# Changing a nanobody against phosphopantetheine adenylyltransferase

The target is phosphopantetheine adenylyltransferase from Cyanobacteriota.

Target sequence: MTAAIALFGTSADPPTVGHGSILRWLGDRFEGVVVWVADNPFKQHRAPLPHRAAMMERAIADVRNPRVVLHQEFSRPRTVETLALVAARWPDRPLVLAVGTDVVGQIPSWYRAAEVLQRAELLVMPRAGVSLSPETVAQLEALGGKLHWASAEVPPVSSTGYRDRGDRASVIPSVAAYIEREGLY

Starting nanobody, numbered sequentially along the chain: QVQLQESGGGLVQPGGSLRLSCAASGFTVSTYTMGWFRQAPGKEREFVAASSSRSGSTNYADSVKGRFTISTDNAKNTVYLQMNSLNSGDTAVYYCAASNFGLYATRFGDDYAYWGQGTQVTVSS

A model of the two together, with the target as the first chain:
Amino acid sequence: MTAAIALFGTSADPPTVGHGSILRWLGDRFEGVVVWVADNPFKQHRAPLPHRAAMMERAIADVRNPRVVLHQEFSRPRTVETLALVAARWPDRPLVLAVGTDVVGQIPSWYRAAEVLQRAELLVMPRAGVSLSPETVAQLEALGGKLHWASAEVPPVSSTGYRDRGDRASVIPSVAAYIEREGLY
Amino acid sequence: QVQLQESGGGLVQPGGSLRLSCAASGFTVSTYTMGWFRQAPGKEREFVAASSSRSGSTNYADSVKGRFTISTDNAKNTVYLQMNSLNSGDTAVYYCAASNFGLYATRFGDDYAYWGQGTQVTVSS
């Protein structure tokens, strides 16, 4: 188990069994897993942030691992800002940013991307049907990125798939009950 | 094409020593996490030792800590397992494995993508 803190930010709109698989995998390998629900002002979130955070708490509870904790107080619009807050809280712990392959290619365009890569190493989380080109890997390494590759088996589900197709099997029962009670989606 | 070939297994008396070797081709051992696993008849495969040159970490199963040492020879592209103070509980087929999960010397077998064919170690009086 690594002494590094794993960092996992996600929209969680809603959180799916895929998120649960990622969190389980991280919780088995890291002494701490810091989760936050992202609030991207340029993205049309279907559920308000307080609801997405409440759903993520339920997904984390289902993992049943005390190493996996929601730290919504660290959520900021820019990842570099979140990393600075986490680094201030645990100044002696190495940071590892867990990102899906579908997101990794966007990192060079992030605000202060080189500083993000200076503050944290990357853990690439596989997603079915998505590959990372050698050119993208070289670009990240040229910015100072240090990449690691997870072996996680993630179910082929997505928040978009749940929202668009209503696939009820893609969310856990406690999240599904929350969605119905609050009238979300 | 990635290949791993173990050697050095055999019959040994209790208290004896063996050194296992794992020759790698198709990749550079210094850039991977290298691991040793074992499987006794009728038992699940279990973790023995791992080394990650990228992170500088090593990891050992509690049952072998202090008796076994994993090491690498980058010039030969080879990983070793030095096994000392062997006992009957060490009897198993030993497998070499490789992973590009580089953050630490992982003990989880599902982190390893490449596996050797195995070499038998038998400890008997």
């Amino acid at each position: 188990m690594t002494a590094a803190i794993a960092l996992f930010g996600t929209s969680a709109d809603p959180p799916t069994v895929g998120h649960g698989s990622i969190l389980r995998w991280l919780g088995d390998r890291f002494e701490g897993v810091v989760v936050w629900v992202a609030d991207n002002p340029f993205k049309q979130h279907r559920a308000p942030l307080p609801h997405r955070a409440a759903m993520m708490e339920r997904a984390i509870a289902d993992v049943r691992n005390p190493r996996v904790v929601l730290h919504q107080e660290f959520s900021r619009p820019r990842t570099v800002e979140t990393l600075a807050l986490v680094a201030a809280r645990w100044p002696d712990r190495p940071l590892v940013l867990a990102v899906g392959t579908d997101v990794v290619g966007q990192i060079p365009s992030w605000y202060r991307a080189a500083e993000v890569l200076q503050r944290a190493e990357l853990l690439v989380m596989p997603r079915a049907g998505v590959s990372l080109s050698p050119e993208t890997v070289a670009q990240l390494e040229a910015l100072g990125g240090k990449l690691h590759w997870a072996s996680a088996e993630v179910p082929p589900v997505s928040s978009t798939g749940y929202r668009d197709r209503g696939d009820r099997a893609s969310v856990i029962p406690s999240v599904a009950a929350y969605i119905e009670r609050e009238g979300l989606y | 094409q990635v290949q791993l070939q173990e050697s050095g297994g055999g019959l040994v008396q209790p208290g004896g020593s063996l050194r296992l070797s794992c020759a790698a081709s198709g990749f550079t051992v210094s850039t991977y996490t290298m691991g040793w696993f074992r499987q006794a008849p009728g038992k699940e495969r279990e973790f023995v030792a791992a080394s990650s040159s990228r992170s500088g970490s090593t990891n050992y199963a509690d049952s072998v800590k202090g008796r076994f040492t994993i090491s690498t020879d980058n010039a030969k592209n080879t990983v070793y397992l030095q096994m000392n103070s062997l006992n009957s509980g060490d009897t198993a087929v030993y497998y070499c494995a490789a992973s590009n999960f580089g953050l630490y010397a992982t003990r989880f077998g599902d982190d390893y993508a490449y596996w050797g064919q195995g070499t038998q170690v038998t400890v008997s009086s």

All structures and outcomes here are computed predictions, not laboratory measurements.

## Step 1

What happens with S53E and S55V in the binder's CDR2 loop and D110E in CDR3?

Prediction: The variant scores level with the parent sequence, which stays. E53 makes no steady contact, and V55 grazes target A3 and P94. The longer E110 trades a backbone hydrogen bond to target S151 for packing there and a salt bridge to target R29. The pose shifts, and gains may offset losses.

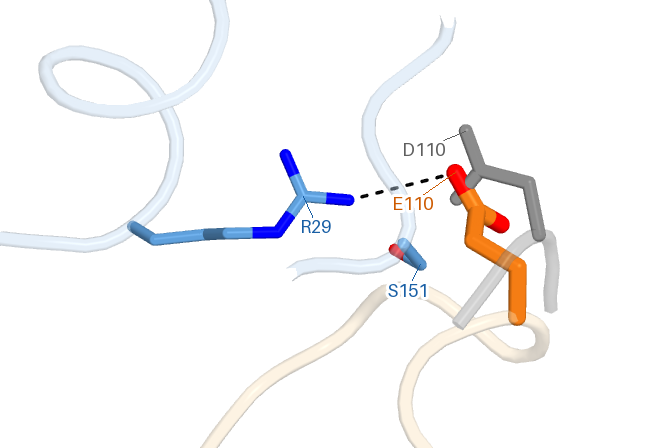
D110E, with the old side chain gray, the new one orange, and target R29 and S151 blue. These views use one predicted model apiece and draw its polar contacts as dashes; the discussion ignores those that don't recur across predictions.

## Step 2

What if S53E and S55V come with F101S in CDR3?

Prediction: Modelled stability is about unchanged, so the parent sequence remains. F101 rests against target W25 and L123, whereas the small serine only brushes target H148. E53 and V55 skim the target's N-terminus. In the shifted pose binder Y104 meets target F30, perhaps compensating for the lost ring.

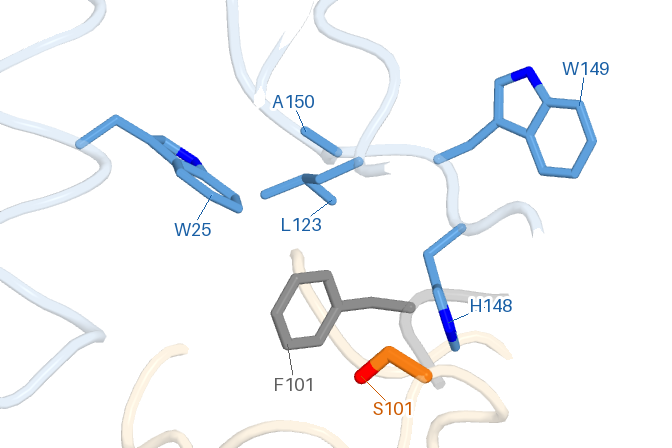
F101S beside target W25, L123 and H148.

## Step 3

How do F101I, Y104R and D111P in CDR3 fare?

Prediction: They score far below the parent sequence and are dropped. Binder Y104 normally lies against target M1, T2 and R29, while D111 forms a salt bridge to R29 and a hydrogen bond to target S151. No reliable pose emerges, but removing an acid and adding a positive charge beside an arginine is plausibly unfavorable.

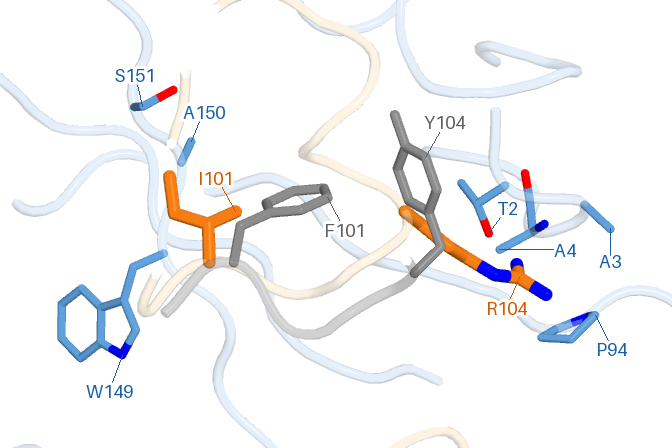
Y104R and F101I, overlaid on the parent pose near target T2, A3 and W149.

## Step 4

What do S53A in CDR2 and A105T and D110E in CDR3 do?

Prediction: The design scores about the same as the parent sequence and is not kept. A53 has no steady partner, T105 lightly meets target R29, and E110 again pairs with that arginine. As the pose shifts, binder F101 leaves target W25 for F30, V96 and H148, apparently without net benefit.

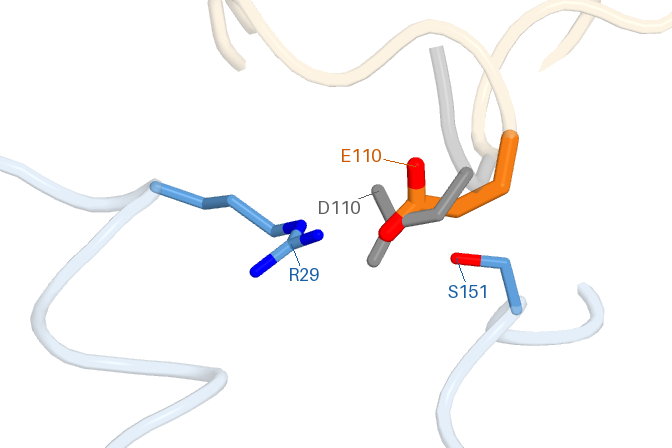
D110E with target R29 and S151.

## Step 5

What is the effect of R54Q alone in CDR2?

Prediction: It is predicted to destabilize the complex greatly, so R54 stays. The arginine only grazes target L147 and H148, and the variant cannot be placed reliably. Its positive charge may matter, but such light contacts do not explain the loss.

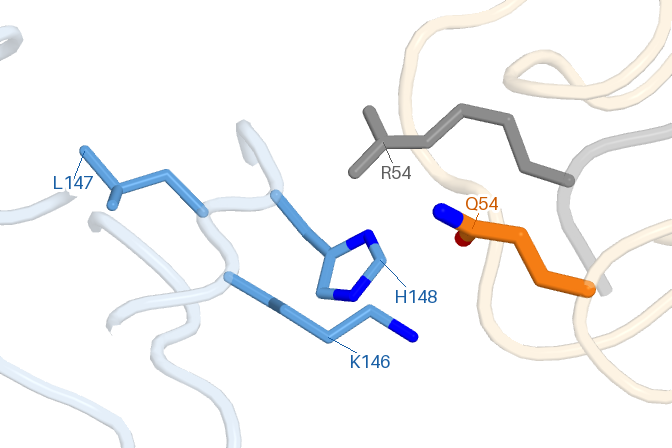
R54Q near target K146, L147 and H148.

## Step 6

How does CDR3 respond to L103W, Y104R and F108L?

Prediction: This variant scores far below the parent sequence and is discarded. In the parent, binder L103 nestles against target F30, V96 and H148, and F108 covers D28 and R29 on a target helix. The new pose is uncertain. Tryptophan may crowd the leucine's site, while R104 may repel target R29.

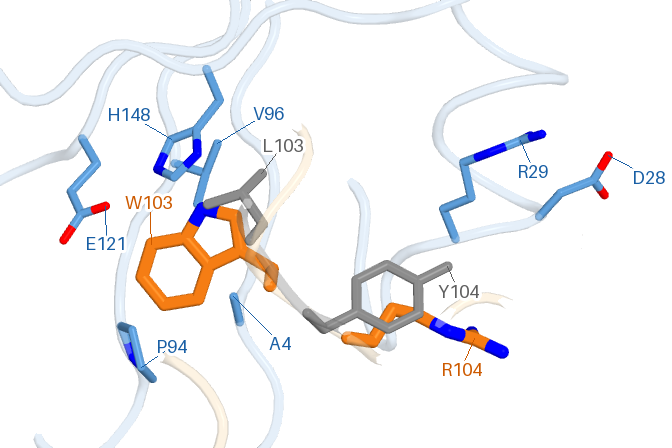
L103W and Y104R among target D28, R29, V96 and H148.

## Step 7

What follows from R54S in CDR2 with L103F and Y104F in CDR3?

Prediction: The set is expected to destabilize the complex severely and is left behind. Phenylalanine keeps position 103 hydrophobic near target V96 and position 104 aromatic near target R29, yet no dependable pose results. Given step 5, losing binder R54 could be enough, so neither phenylalanine can be judged separately.

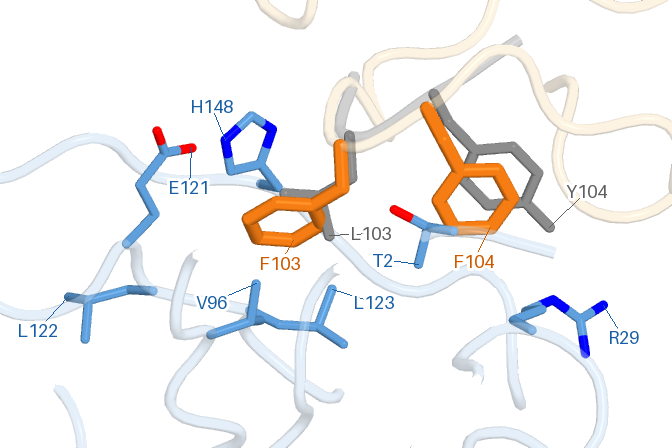
L103F and Y104F with target T2, R29, V96 and H148.

## Step 8

What about L103R, Y104L and D111E in CDR3?

Prediction: Together they score far below the parent sequence, which stands. With no trustworthy pose, the reasons are inferred. Arginine brings charge toward hydrophobic target F30 and V96, leucine removes the ring beside target R29, and the longer acid may misalign its salt bridge.

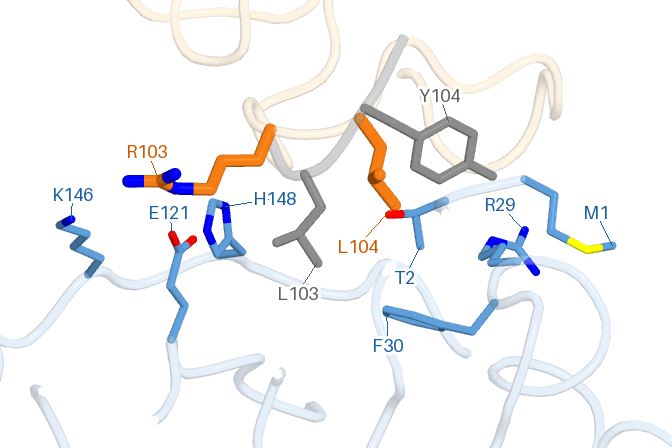
L103R and Y104L, superimposed on the parent pose by target R29, F30 and H148.

## Step 9

Where do G102R, Y104F and F108K in CDR3 leave the design?

Prediction: It scores far below the parent sequence and is set aside. Binder G102 sits lightly against target H148, where arginine may not fit. Lysine at 108 replaces a packed ring with positive charge near target R29. The variant's placement is too uncertain to confirm either explanation.

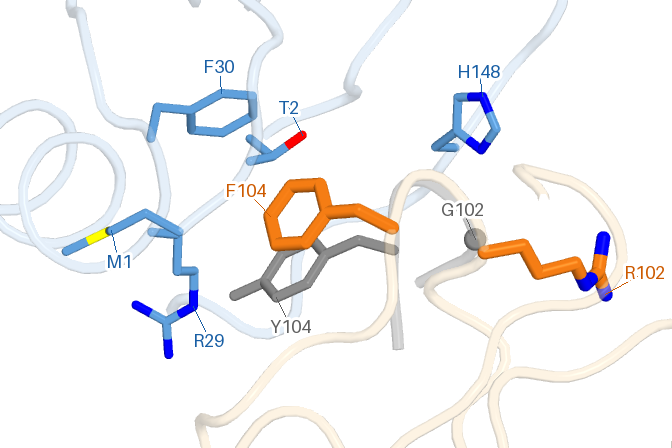
Y104F and G102R near target M1, T2, R29 and H148.

## Step 10

What does F108E in CDR3 do by itself?

Prediction: This single change is predicted to destabilize the complex sharply, and F108 is retained. Its ring lies across target D28 and R29. Glutamate could in principle pair with the arginine, but no convincing pose forms. The site probably needs a broad nonpolar surface, and D28 may repel another acid.

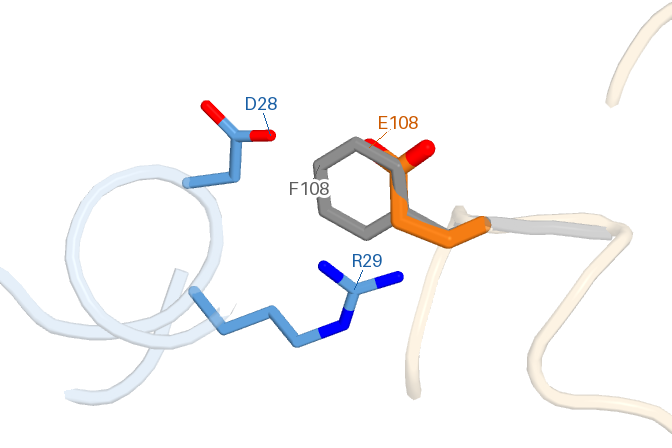
F108E, laid onto the parent pose beside target D28 and R29.

## Step 11

How do G102A, Y104G and F108I in CDR3 compare?

Prediction: They score far below the parent sequence and go no further. Both rings contacting target R29 disappear, and alanine adds bulk near target H148. The pose is unresolved, though lost aromatic packing is a reasonable suspect.

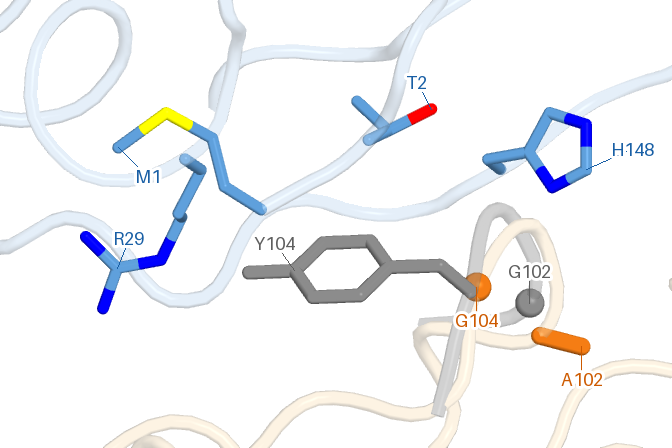
Y104G and G102A, overlaid on the parent pose with target M1, T2, R29 and H148.

## Step 12

What happens when S55V in CDR2 joins F101S and D110E in CDR3?

Prediction: The combination scores above the parent sequence and replaces it. Previously without a steady partner, position 55 now skims target M1 through A4 and P94. S101 gives up target W25 and L123 for a light touch on H148, and E110 swaps the hydrogen bond to target S151 for a salt bridge to R29.

The pose shifts: binder Y104 leaves target M1 and T2 and gains F30, while binder N100 loses target W149. Each change has appeared in a neutral variant, so the benefit seems to depend on the combination.

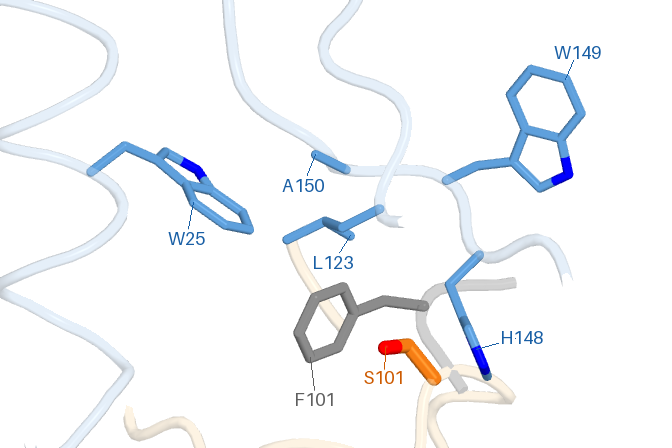
F101S with target W25, L123, H148 and W149.

## Step 13

What does N100P in CDR3 do to this parent sequence?

Prediction: Proline is predicted to stabilize the complex and is carried forward. Old and new residues both just brush target H148, so contacts do not explain the gain. Proline restricts the backbone and may hold the loop in a suitable shape.

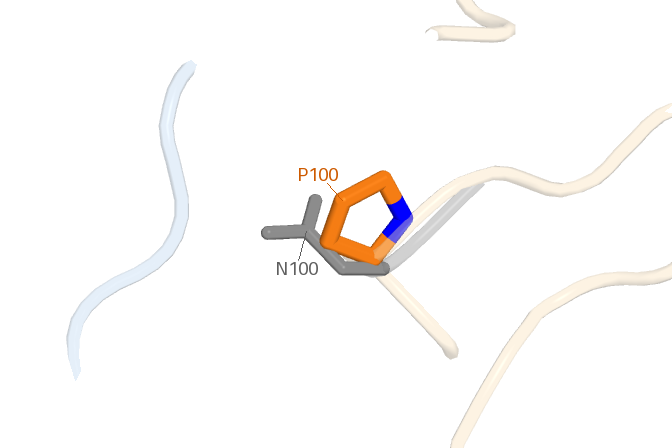
N100P, with no target residue close enough to draw.

## Step 14

How do G56S in CDR2 and L103M and E110R in CDR3 fare?

Prediction: The variant scores far below the parent sequence and is dropped. In the parent, G56 grazes target M1, L103 rests against target V96 and H148, and E110 pairs with target R29. No reliable pose remains. Charge reversal at 110 could turn attraction into repulsion, though the other changes may contribute.

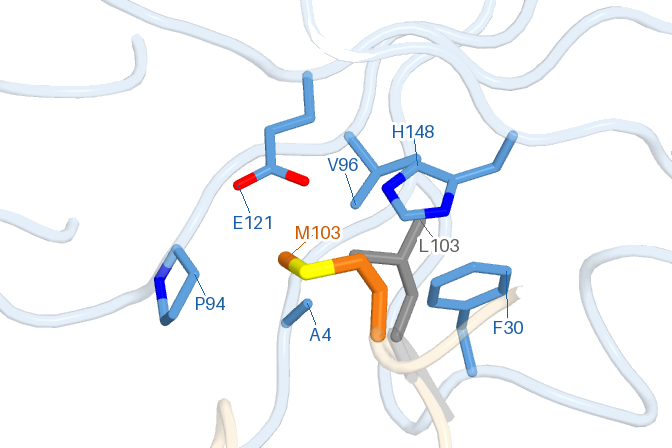
L103M among target F30, V96 and H148.

## Step 15

What comes of S53E in CDR2 with A105V and A113N in CDR3?

Prediction: These score above the parent sequence, and all are carried forward. None of these positions has a steady contact beforehand. Now E53 brushes target M1 and V105 brushes target R29, while N113 remains unengaged. Binder S101 also settles against target H148. Subtle loop adjustment may be responsible, but no change is isolated.

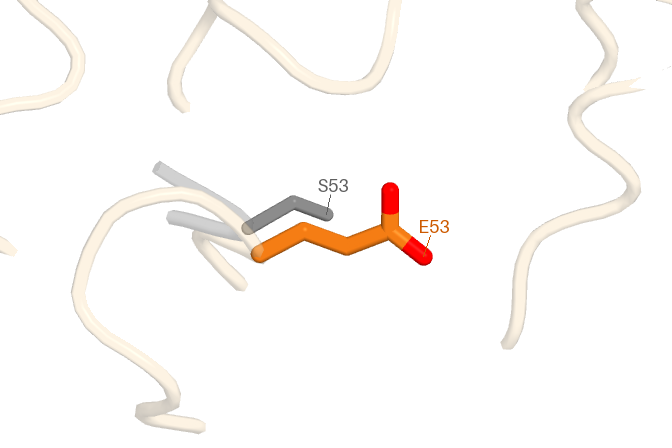
S53E, with no target residue near enough to show.

## Step 16

What if CDR3 takes L103F, T106L and D111E?

Prediction: They are expected to destabilize the complex greatly, so the parent sequence stays. Binder T106 only skims target R29, whereas D111 lies against it, pairs with its charge and hydrogen-bonds to target S151. The new pose is uncertain. A longer acid may upset this network, or phenylalanine may fit poorly against target V96 and H148.

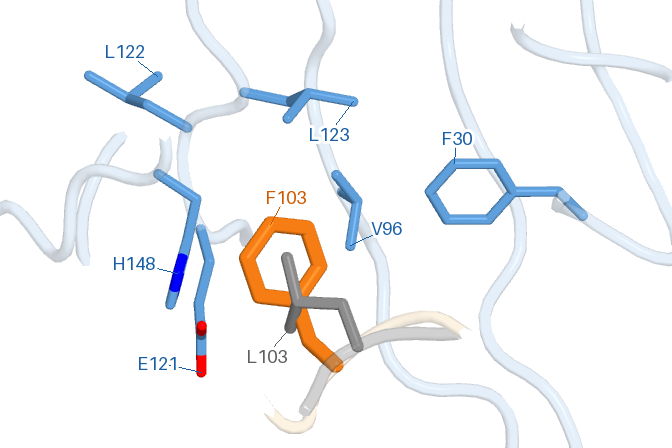
L103F near target F30, V96, L123 and H148.

## Step 17

What results from S57R in CDR2 with T106I and F108Q in CDR3?

Prediction: Scoring far below the parent sequence, this variant is discarded. Binder S57 and T106 make only glancing contact with target A3 and R29, respectively. Although the variant cannot be positioned reliably, replacing the ring over target D28 and R29 with a polar group echoes step 10.

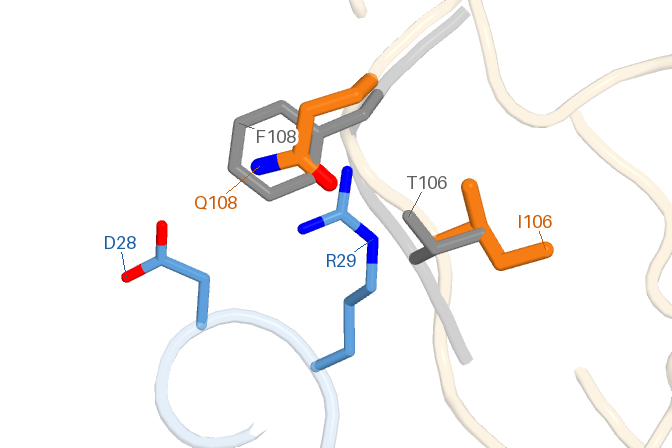
F108Q and T106I beside target D28 and R29.

## Step 18

How do R54Y in CDR2 and L103Q and Y104D in CDR3 affect the design?

Prediction: They score far below the parent sequence, which is kept. In that parent, binder R54 forms a salt bridge with target E121, L103 contacts target V96 and H148, and Y104 lies against target W25, R29 and F30. No dependable pose is found, plausibly because both charge pairing and hydrophobic packing are lost.

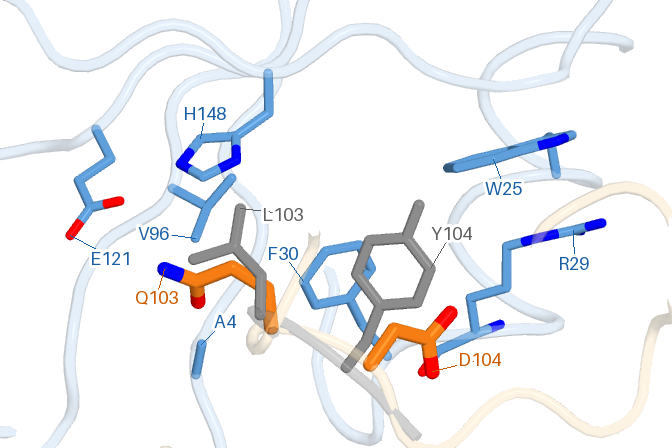
L103Q and Y104D, overlaid on the parent pose near target W25, R29, F30, V96 and H148.

## What does this target want from a binder?

The best design comes from step 15 and carries S53E, S55V, N100P, F101S, A105V, D110E and A113N. It scores far above the start, with moderate confidence in its predicted interface.

Final sequence: QVQLQESGGGLVQPGGSLRLSCAASGFTVSTYTMGWFRQAPGKEREFVAASSERVGSTNYADSVKGRFTISTDNAKNTVYLQMNSLNSGDTAVYYCAASPSGLYVTRFGEDYNYWGQGTQVTVSS

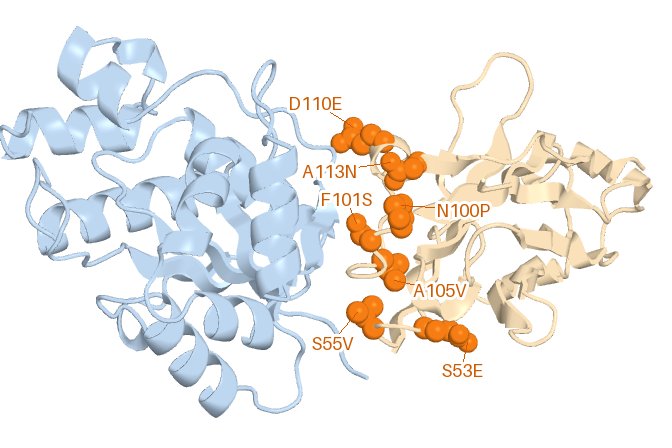
The final complex, with the target pale blue, the binder pale orange and side chains that differ from the start as orange spheres.

The predictions favor surrounding target R29 with acids and aromatic rings. Binder E110 and D111 supply salt bridges, while Y104 and F108 cover the helix around it. On the target's strands, they favor leucine at binder position 103 against V96 and H148, and arginine at 54 opposite E121. A small serine suffices at binder position 101, beside target H148, and proline is preferred to asparagine at 100.

The clearest changes to avoid are R54Q and F108E, each predicted to be very costly alone. Every variant altering binder L103, Y104 or D111 also scores far lower, as does the one reversing the charge at 110, though always alongside other changes. The predicted gains come from preserving R54, L103, Y104, F108 and D111 while adjusting the loops around them.